Side-chain replacements in a minibinder against a Photobacterium DnaJ domain protein

Our target is a DnaJ domain protein from Photobacterium: MTTFHDLLGTTEHTTPSEIKKRYKLLSHRLHPDKLGSGALMQLVTLAYNEILQGNGNKICESVVSEKLVLTKKYAQKLKHELESQRTKNIDLEQQILDLRKSLNKEKNENKNLTEHLKMKQPKR

We start from this minibinder: PSSEFKELLIKGLREAKENVEKHGPINAETAVEIMKNVAKSMSEEEFKEIQEELKKLIEAIEKFS

Modelled complex:
């Protein structure tokens, strides 16, 4: 079972100054702008923050599982909202098409009625 | 079933491999270093999935040697 110290390559005997140096080295190299890995940078950052809180010997898998579950829930919520908006847009497009069809039908009926009224003799 | 921790490790190895393939092995050795530290704390069963992705990353790095 991997602890946060294991992830950084430190121990409970590593000084805070050396832990900070280790974190800075890893995060610089892992930064996506340096062609590293965003996923690994997230883990390194989590490990450093947990070590600062005194949790360096806690098991990564339990803490990561909690944070990933929350992130996945949020991502699924956003996906559901996006799909709902896409469905609403499709429905609105259909409503616009239906209204245009109805408007054209009424235009044709008015045109025909206007032409019929022009043919009738005025009443006096 | 694979843990979310292992899935994130695997994702990180795949991201590093992709960057090596596109841009060369700039800073790819850092991902290998992290996995060596993690391997010390894992059983053989836990590490097996990660081992395959780590091998793929190392092979990609070696193509630039």
């Amino acid at each position: 079972m991997t602890t946060f110290h294991d992830l950084l390559g430190t121990t409970e005997h590593t000084t805070p100054s050396e832990i900070k140096k280790r974190y800075k080295l890893l995060s610089h190299r892992l930064h996506p702008d340096k062609l590293g890995s965003g996923a690994l940078m997230q883990l390194v950052t989590l490990a450093y923050n947990e070590i600062l809180q005194g949790n360096g010997n806690k098991i990564c898998e339990s803490v990561v599982s909690e944070k990933l579950v929350l992130t996945k829930k949020y991502a699924q919520k956003l996906k559901h909202e996006l799909e709902s908006q896409r469905t609403k847009n499709i429905d609105l497009e259909q409503q616009i098409l239906d209204l245009r069809k109805s408007l054209n039908k009424e235009k044709n009926e008015n045109k025909n009625l206007t032409e019929h009224l022009k043919m009738k003799q005025p009443k006096r | 079933p694979s843990s979310e921790f292992k899935e994130l490790l695997i994702k990180g190895l795949r991201e590093a491999k992709e960057n090596v393939e596109k841009h060369g092995p700039i800073n790819a050795e850092t991902a290998v270093e992290i996995m060596k530290n993690v391997a010390k704390s894992m059983s053989e069963e836990e590490f097996k999935e990660i081992q395959e992705e780590l091998k793929k990353l190392i092979e990609a790095i070696e193509k630039f040697s």

The structures and binding effects that follow are all predictions, not measurements, and they may be mistaken.

The first mutant combines E4->R and F5->M in the binder's first helix with N27->Q in the following loop, and it scores far below the starting design. Originally, binder E4 hydrogen-bonds to target S65, F5 nestles among target T2, L43, C60, E61 and V64, and N27 hydrogen-bonds to the backbone of target K34. The mutant cannot be placed reliably on the target, and we cannot single out a culprit. The starting design remains the current lead.

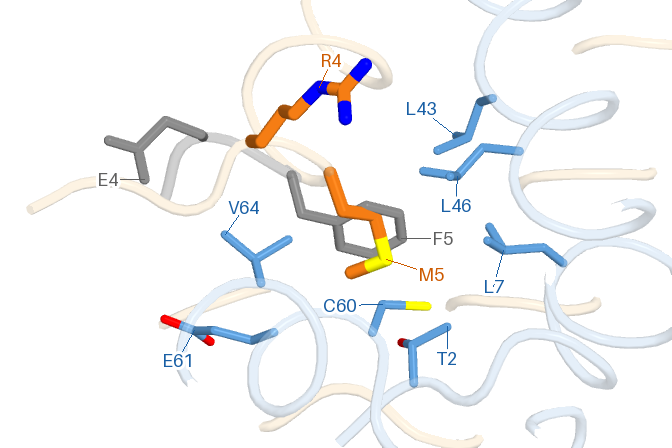
Binder F5->M and E4->R near target L43, C60 and V64, with old side chains gray, new ones orange and target residues blue. Throughout, dashed lines are the polar contacts of just the one model drawn; the text goes by what most predictions agree on, which may be fewer bonds.

Next comes K6->H in the first helix, which is predicted to be neutral. Neither lysine nor histidine holds a lasting contact with the target. Binder M35 picks up a contact with target L40, to no evident advantage, so we keep lysine.

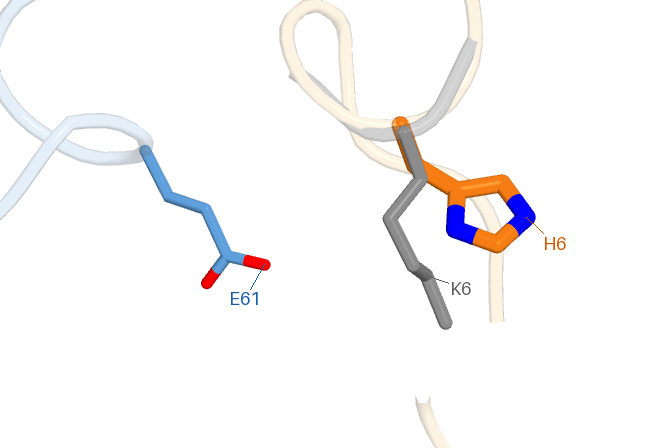
Binder K6->H, shown with target E61.

With L9->Q, further along that helix, predicted affinity is lower. Leucine rests against target L43, whereas glutamine only grazes target L40 and L43, and binder F5 and S41 lose their packing against target T2. A polar amide is probably a poor partner for these greasy side chains. Leucine stays.

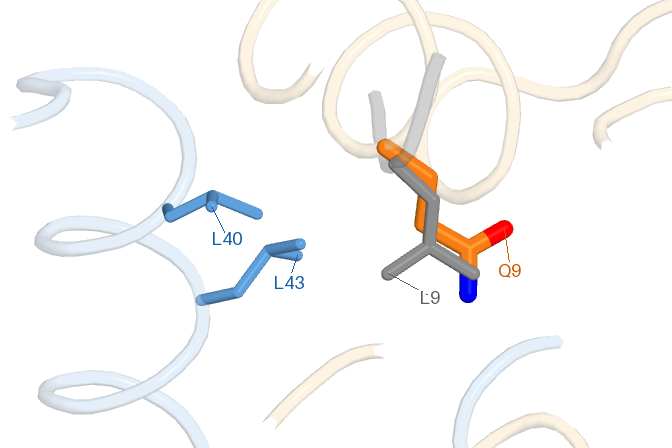
Binder L9->Q beside target L40 and L43.

In the loop after the first helix, I26->Q is predicted to be beneficial. Isoleucine only brushes target K34 and L35, and glutamine just brushes L35, so the contacts do not explain the gain. A polar residue may simply suit this loop better. This mutant becomes the current lead.

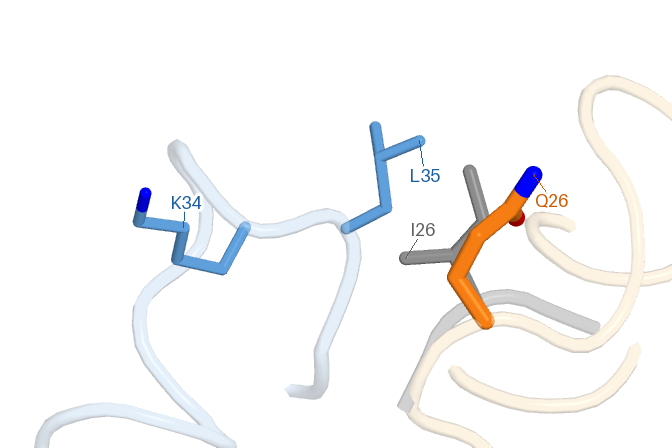
Binder I26->Q beside target K34 and L35.

Back in the first helix, F5->L scores below the current lead. Leucine keeps phenylalanine's contacts with target T2, L43, C60 and E61 but no longer reaches V64. That lost hydrophobic contact may be the cost, and we keep phenylalanine.

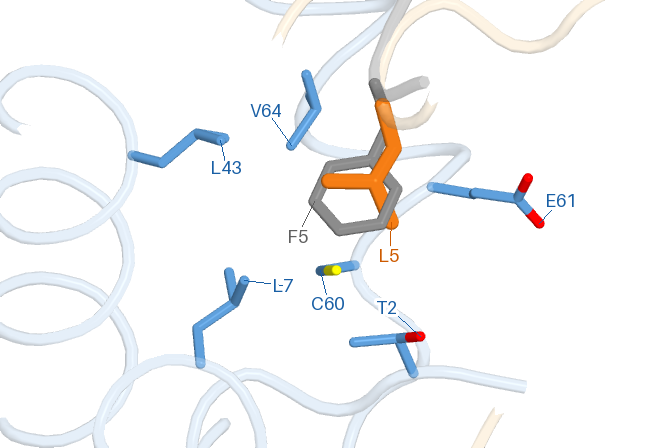
Binder F5->L among target T2, L43, C60, E61 and V64.

In the second helix, N37->G is predicted to be deleterious and is dropped. Asparagine skims target D6, L8, G9 and R22, while glycine skims only D6. These contacts are faint, so glycine's tendency to destabilize helices may matter as much as their loss.

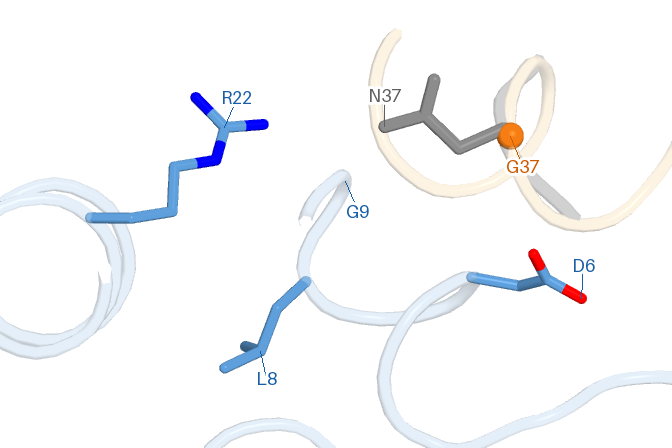
Binder N37->G with target D6, L8, G9 and R22.

Now take L8->F and E15->R in the first helix, together with S41->D in the second. Predicted affinity is far lower, and no trustworthy bound arrangement emerges. In the current lead, which we keep, binder L8 lies against target L43, E15 hydrogen-bonds to target S37 and the backbone of G38 and A39, and S41 sits against target T2 and D6. Arginine cannot accept hydrogen bonds as glutamate does, and aspartate could repel target D6, but this mutant cannot separate the three replacements.

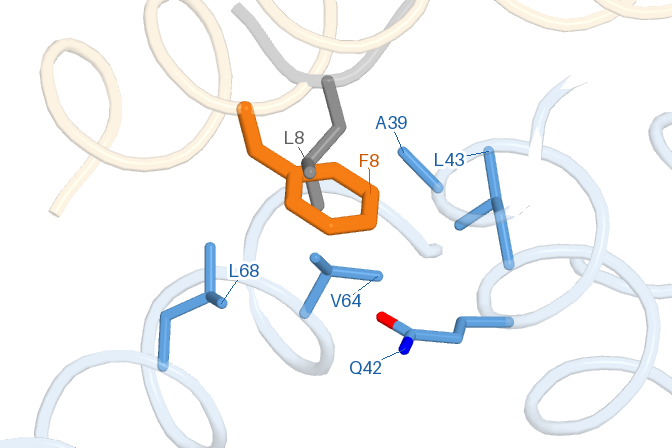
Binder L8->F near target A39, Q42, L43 and L68.

A31->F, in the second helix, scores below the current lead. Alanine hardly reaches target L40, while phenylalanine presses against target L30, G36, S37 and L40. More contact is therefore no guarantee of improvement. Perhaps the ring crowds a space that suits a small residue, and alanine stays.

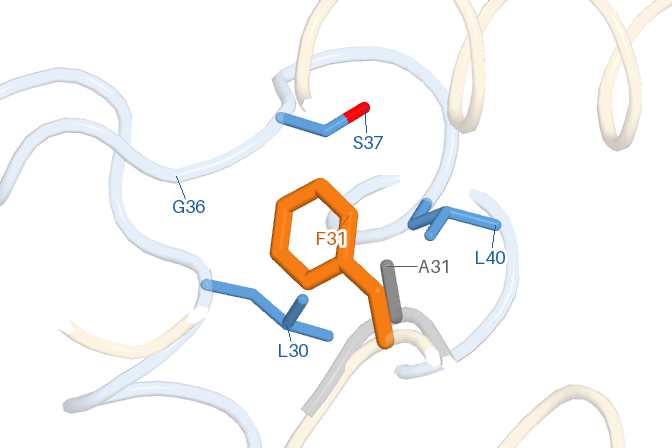
Binder A31->F with target L30, G36, S37 and L40.

Returning to the first helix, L8->M leaves predicted affinity about the same. Methionine keeps leucine's contact with target L43 and adds target A39 and Q42. This extra packing seems to buy little, so we do not adopt it.

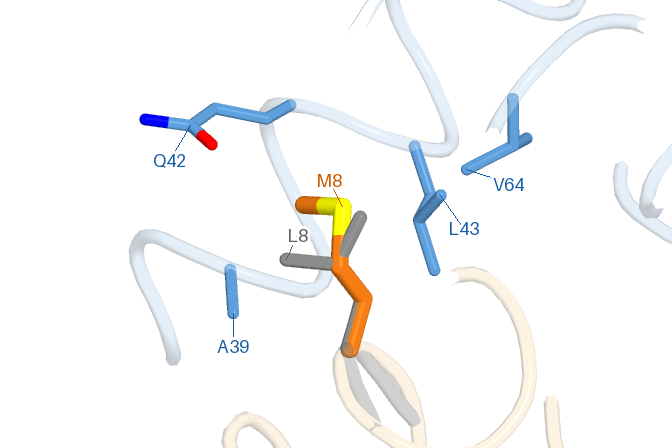
Binder L8->M beside target A39, Q42 and L43.

At the same position, L8->I is predicted to be neutral. Isoleucine touches target A39 as well as L43, while binder F5 loses target V64. The gain and loss may offset each other, and the current lead is unchanged.

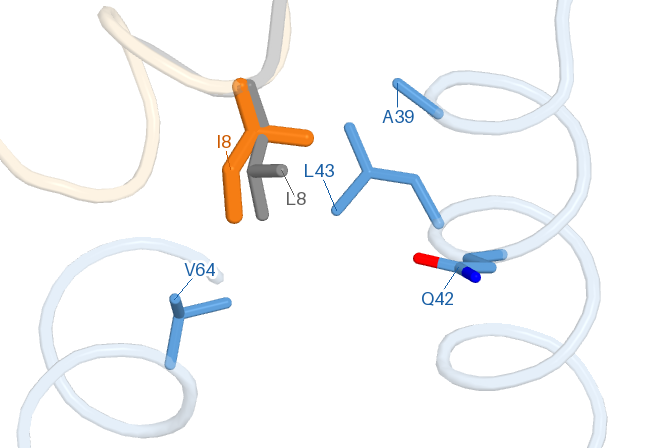
Binder L8->I near target A39, L43 and V64.

S41->Y, in the second helix, is predicted to be strongly deleterious. Both residues make a backbone-to-backbone hydrogen bond with target M1 and touch target D6, but tyrosine gives up serine's hydrogen bond and packing with target T2. Binder F5 also loses target T2, and new contacts elsewhere do not compensate. Tyrosine's hydroxyl probably sits too far out to stand in for that of serine, which we retain.

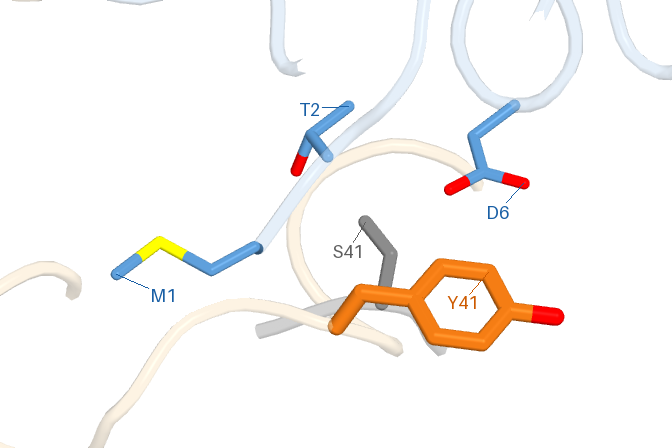
Binder S41->Y with target M1, T2 and D6.

In the first helix, F5->I scores about level with the current lead and is not carried forward. Isoleucine loses target T2 and E61 but holds L43, C60 and V64, as other contacts shift around the interface. Recall that leucine lost target V64 and scored below phenylalanine. This suggests that the shape of the hydrophobic side chain counts for more here than aromaticity.

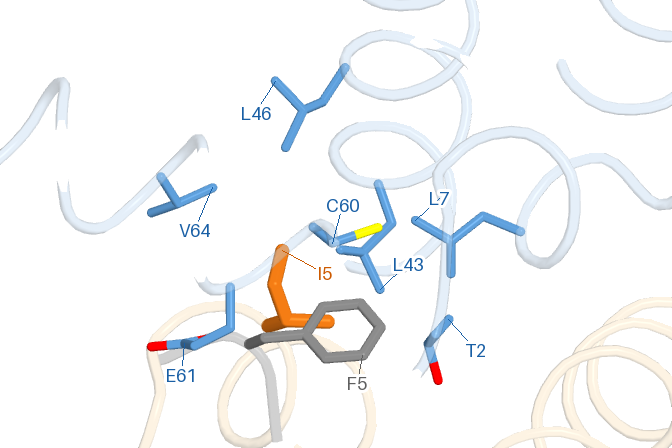
Binder F5->I among target T2, L43, C60 and V64.

The next mutant joins S3->T, near the binder's amino terminus, with L9->M and E15->D in the first helix. Its predicted affinity is lower. Threonine loses serine's hydrogen bond to target E61, and methionine only grazes target L43, where leucine was well seated. Aspartate still touches target S37 but loses glutamate's hydrogen bonds to S37, G38 and A39, plausibly because it is one carbon shorter. Any of these losses could contribute, and we keep none of the replacements.

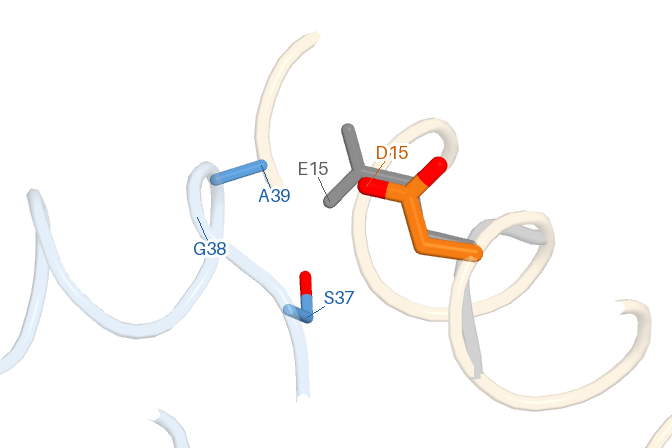
Binder E15->D beside target S37, G38 and A39.

With F5->N in the first helix, the mutant scores far below the current lead and is discarded. Its position on the target is too uncertain for us to read new contacts. A short polar amide presumably cannot replace phenylalanine against the hydrophobic surface of target L43, C60 and V64.

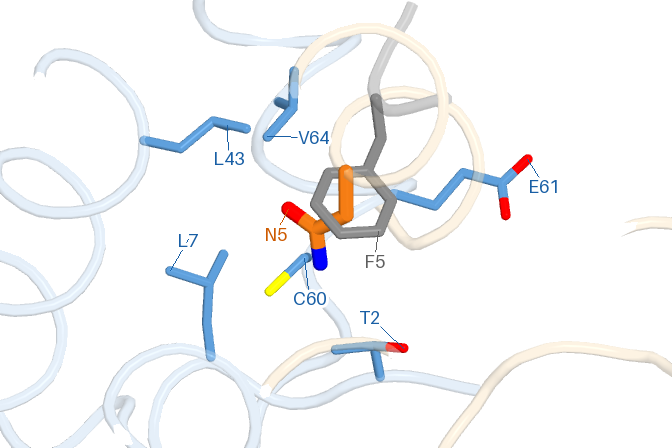
Binder F5->N, laid onto the earlier design's pose, with target L43, C60 and V64.

Near the amino terminus, S3->K is predicted to be deleterious. Serine hydrogen-bonds to target E61, and although we might expect lysine to pair with that acid, it finds no stable partner. Threonine lost this bond too, so the geometry may particularly suit serine, which stays.

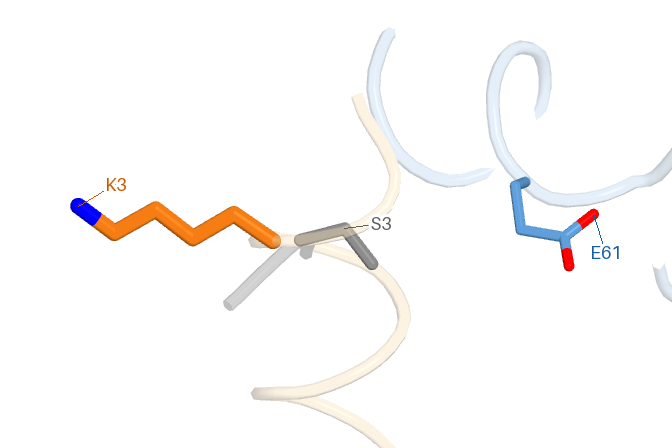
Binder S3->K, shown with target E61.

With L8->Q in the first helix, predicted affinity is higher. Glutamine preserves leucine's contact with target L43, adds packing against target A39 and L68, and hydrogen-bonds to target Q42 and the backbone of A39. Elsewhere, binder F5 and S41 gain hydrogen bonds to target S65 and D6, respectively. Since methionine and isoleucine added packing here without benefit, the amide's hydrogen bonds are the likely difference. This is now the current lead.

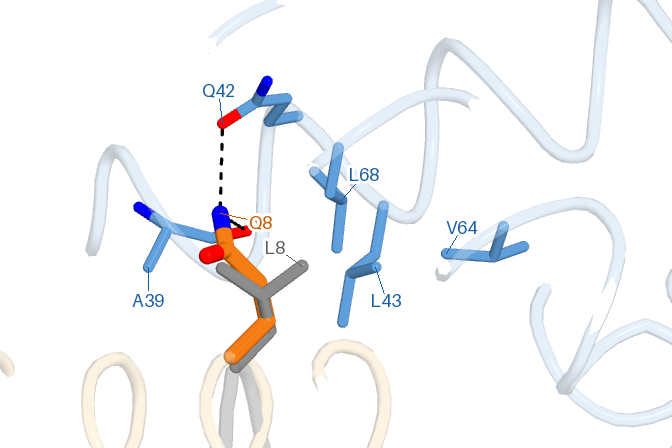
Binder L8->Q among target A39, Q42, L43 and L68.

Now we combine F5->L and A16->M in the first helix with N27->Y in the loop. The mutant scores above the current lead and takes its place. Leucine keeps target T2, L43 and C60, loses L7 and V64, and makes a backbone hydrogen bond to E61 instead of S65. Methionine settles against target G36, which alanine scarcely reached. Tyrosine stays against target R29 but lacks asparagine's hydrogen bond to target K34, while neighboring binder Q26 closes onto target L35. F5->L alone was predicted to be deleterious in an earlier lead, so we can credit only the combination.

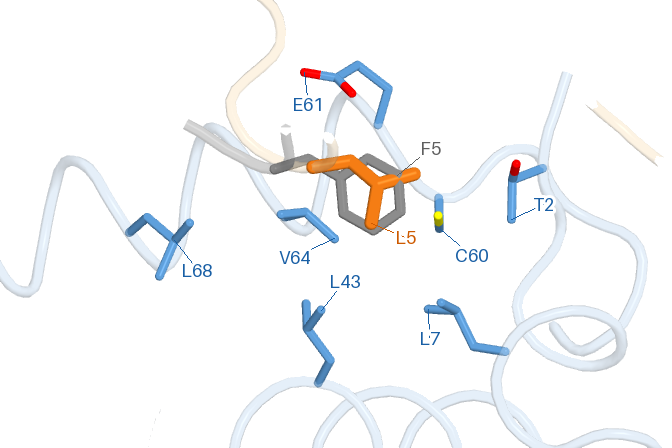
Binder F5->L with target T2, L7, L43, C60, E61 and V64.

In the third helix, E44->P is predicted to be neutral. Neither residue makes a persistent contact with the target. Proline often disrupts helices, but it seems tolerated here, perhaps because it falls near the start of one. We keep glutamate.

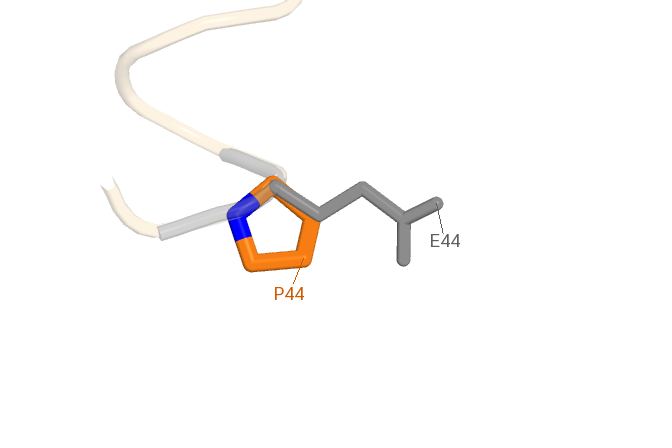
Binder E44->P, with no target residue close enough to draw.

L9->Y, in the first helix, scores below the current lead. Tyrosine lies against target L43 just as leucine does, but the contacts around it change. Binder S3 and E4 lose hydrogen bonds to target E61, and binder L5 trades packing with target T2 for E61 and V64. The larger ring may be nudging the start of the helix out of place, and leucine stays.

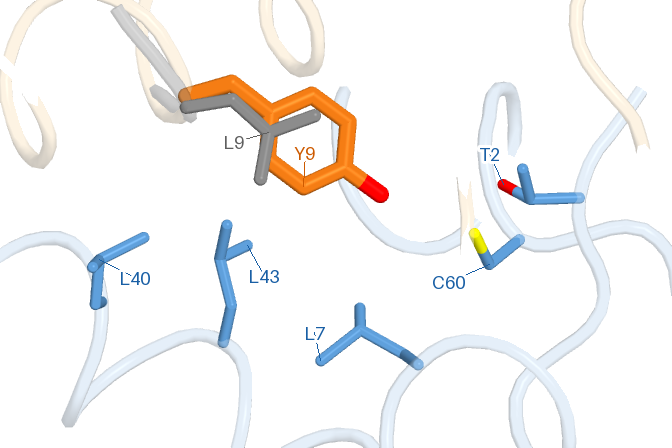
Binder L9->Y near target T2, L40 and L43.

The best design overall carries F5->L, L8->Q, A16->M, I26->Q and N27->Y. It scores far above the starting design, and its interface is predicted with confidence. Here is its sequence: PSSELKEQLIKGLREMKENVEKHGPQYAETAVEIMKNVAKSMSEEEFKEIQEELKKLIEAIEKFS

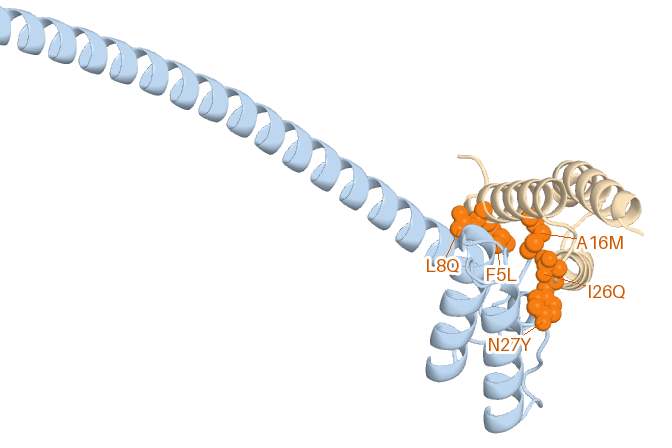
The final complex, with the target pale blue, the binder pale orange and side chains that differ from the start as orange spheres.

So what does this target want from a binder? Along the binder's first helix, the predictions favor hydrophobic residues at positions 5 and 9, facing target L43. Position 5 takes phenylalanine or isoleucine, or leucine in the company of binder M16 and Y27, while position 9 does best with leucine. At position 8 they favor glutamine, which can pack while hydrogen-bonding to target A39 and Q42. Glutamine is also preferred at loop position 26, for less clear reasons.

Around that core, the predictions favor small hydrogen-bonding serines at binder positions 3 and 41, facing target E61 and T2, respectively. The best design also keeps binder E15 bonded to target S37, G38 and A39, though that glutamate was never replaced alone. Binder N19 against target L35 and G36, binder T30 and I34 against target L30, and the salt bridge from binder E33 to target R22 persist in the model but are untested.

The predictions argue against a short polar residue at binder position 5, glutamine or tyrosine at 9, lysine at 3, glycine at 37 and bulky rings at 31 or 41. They appear to reward side chains whose size and polarity match the local surface more than those that merely touch more of it.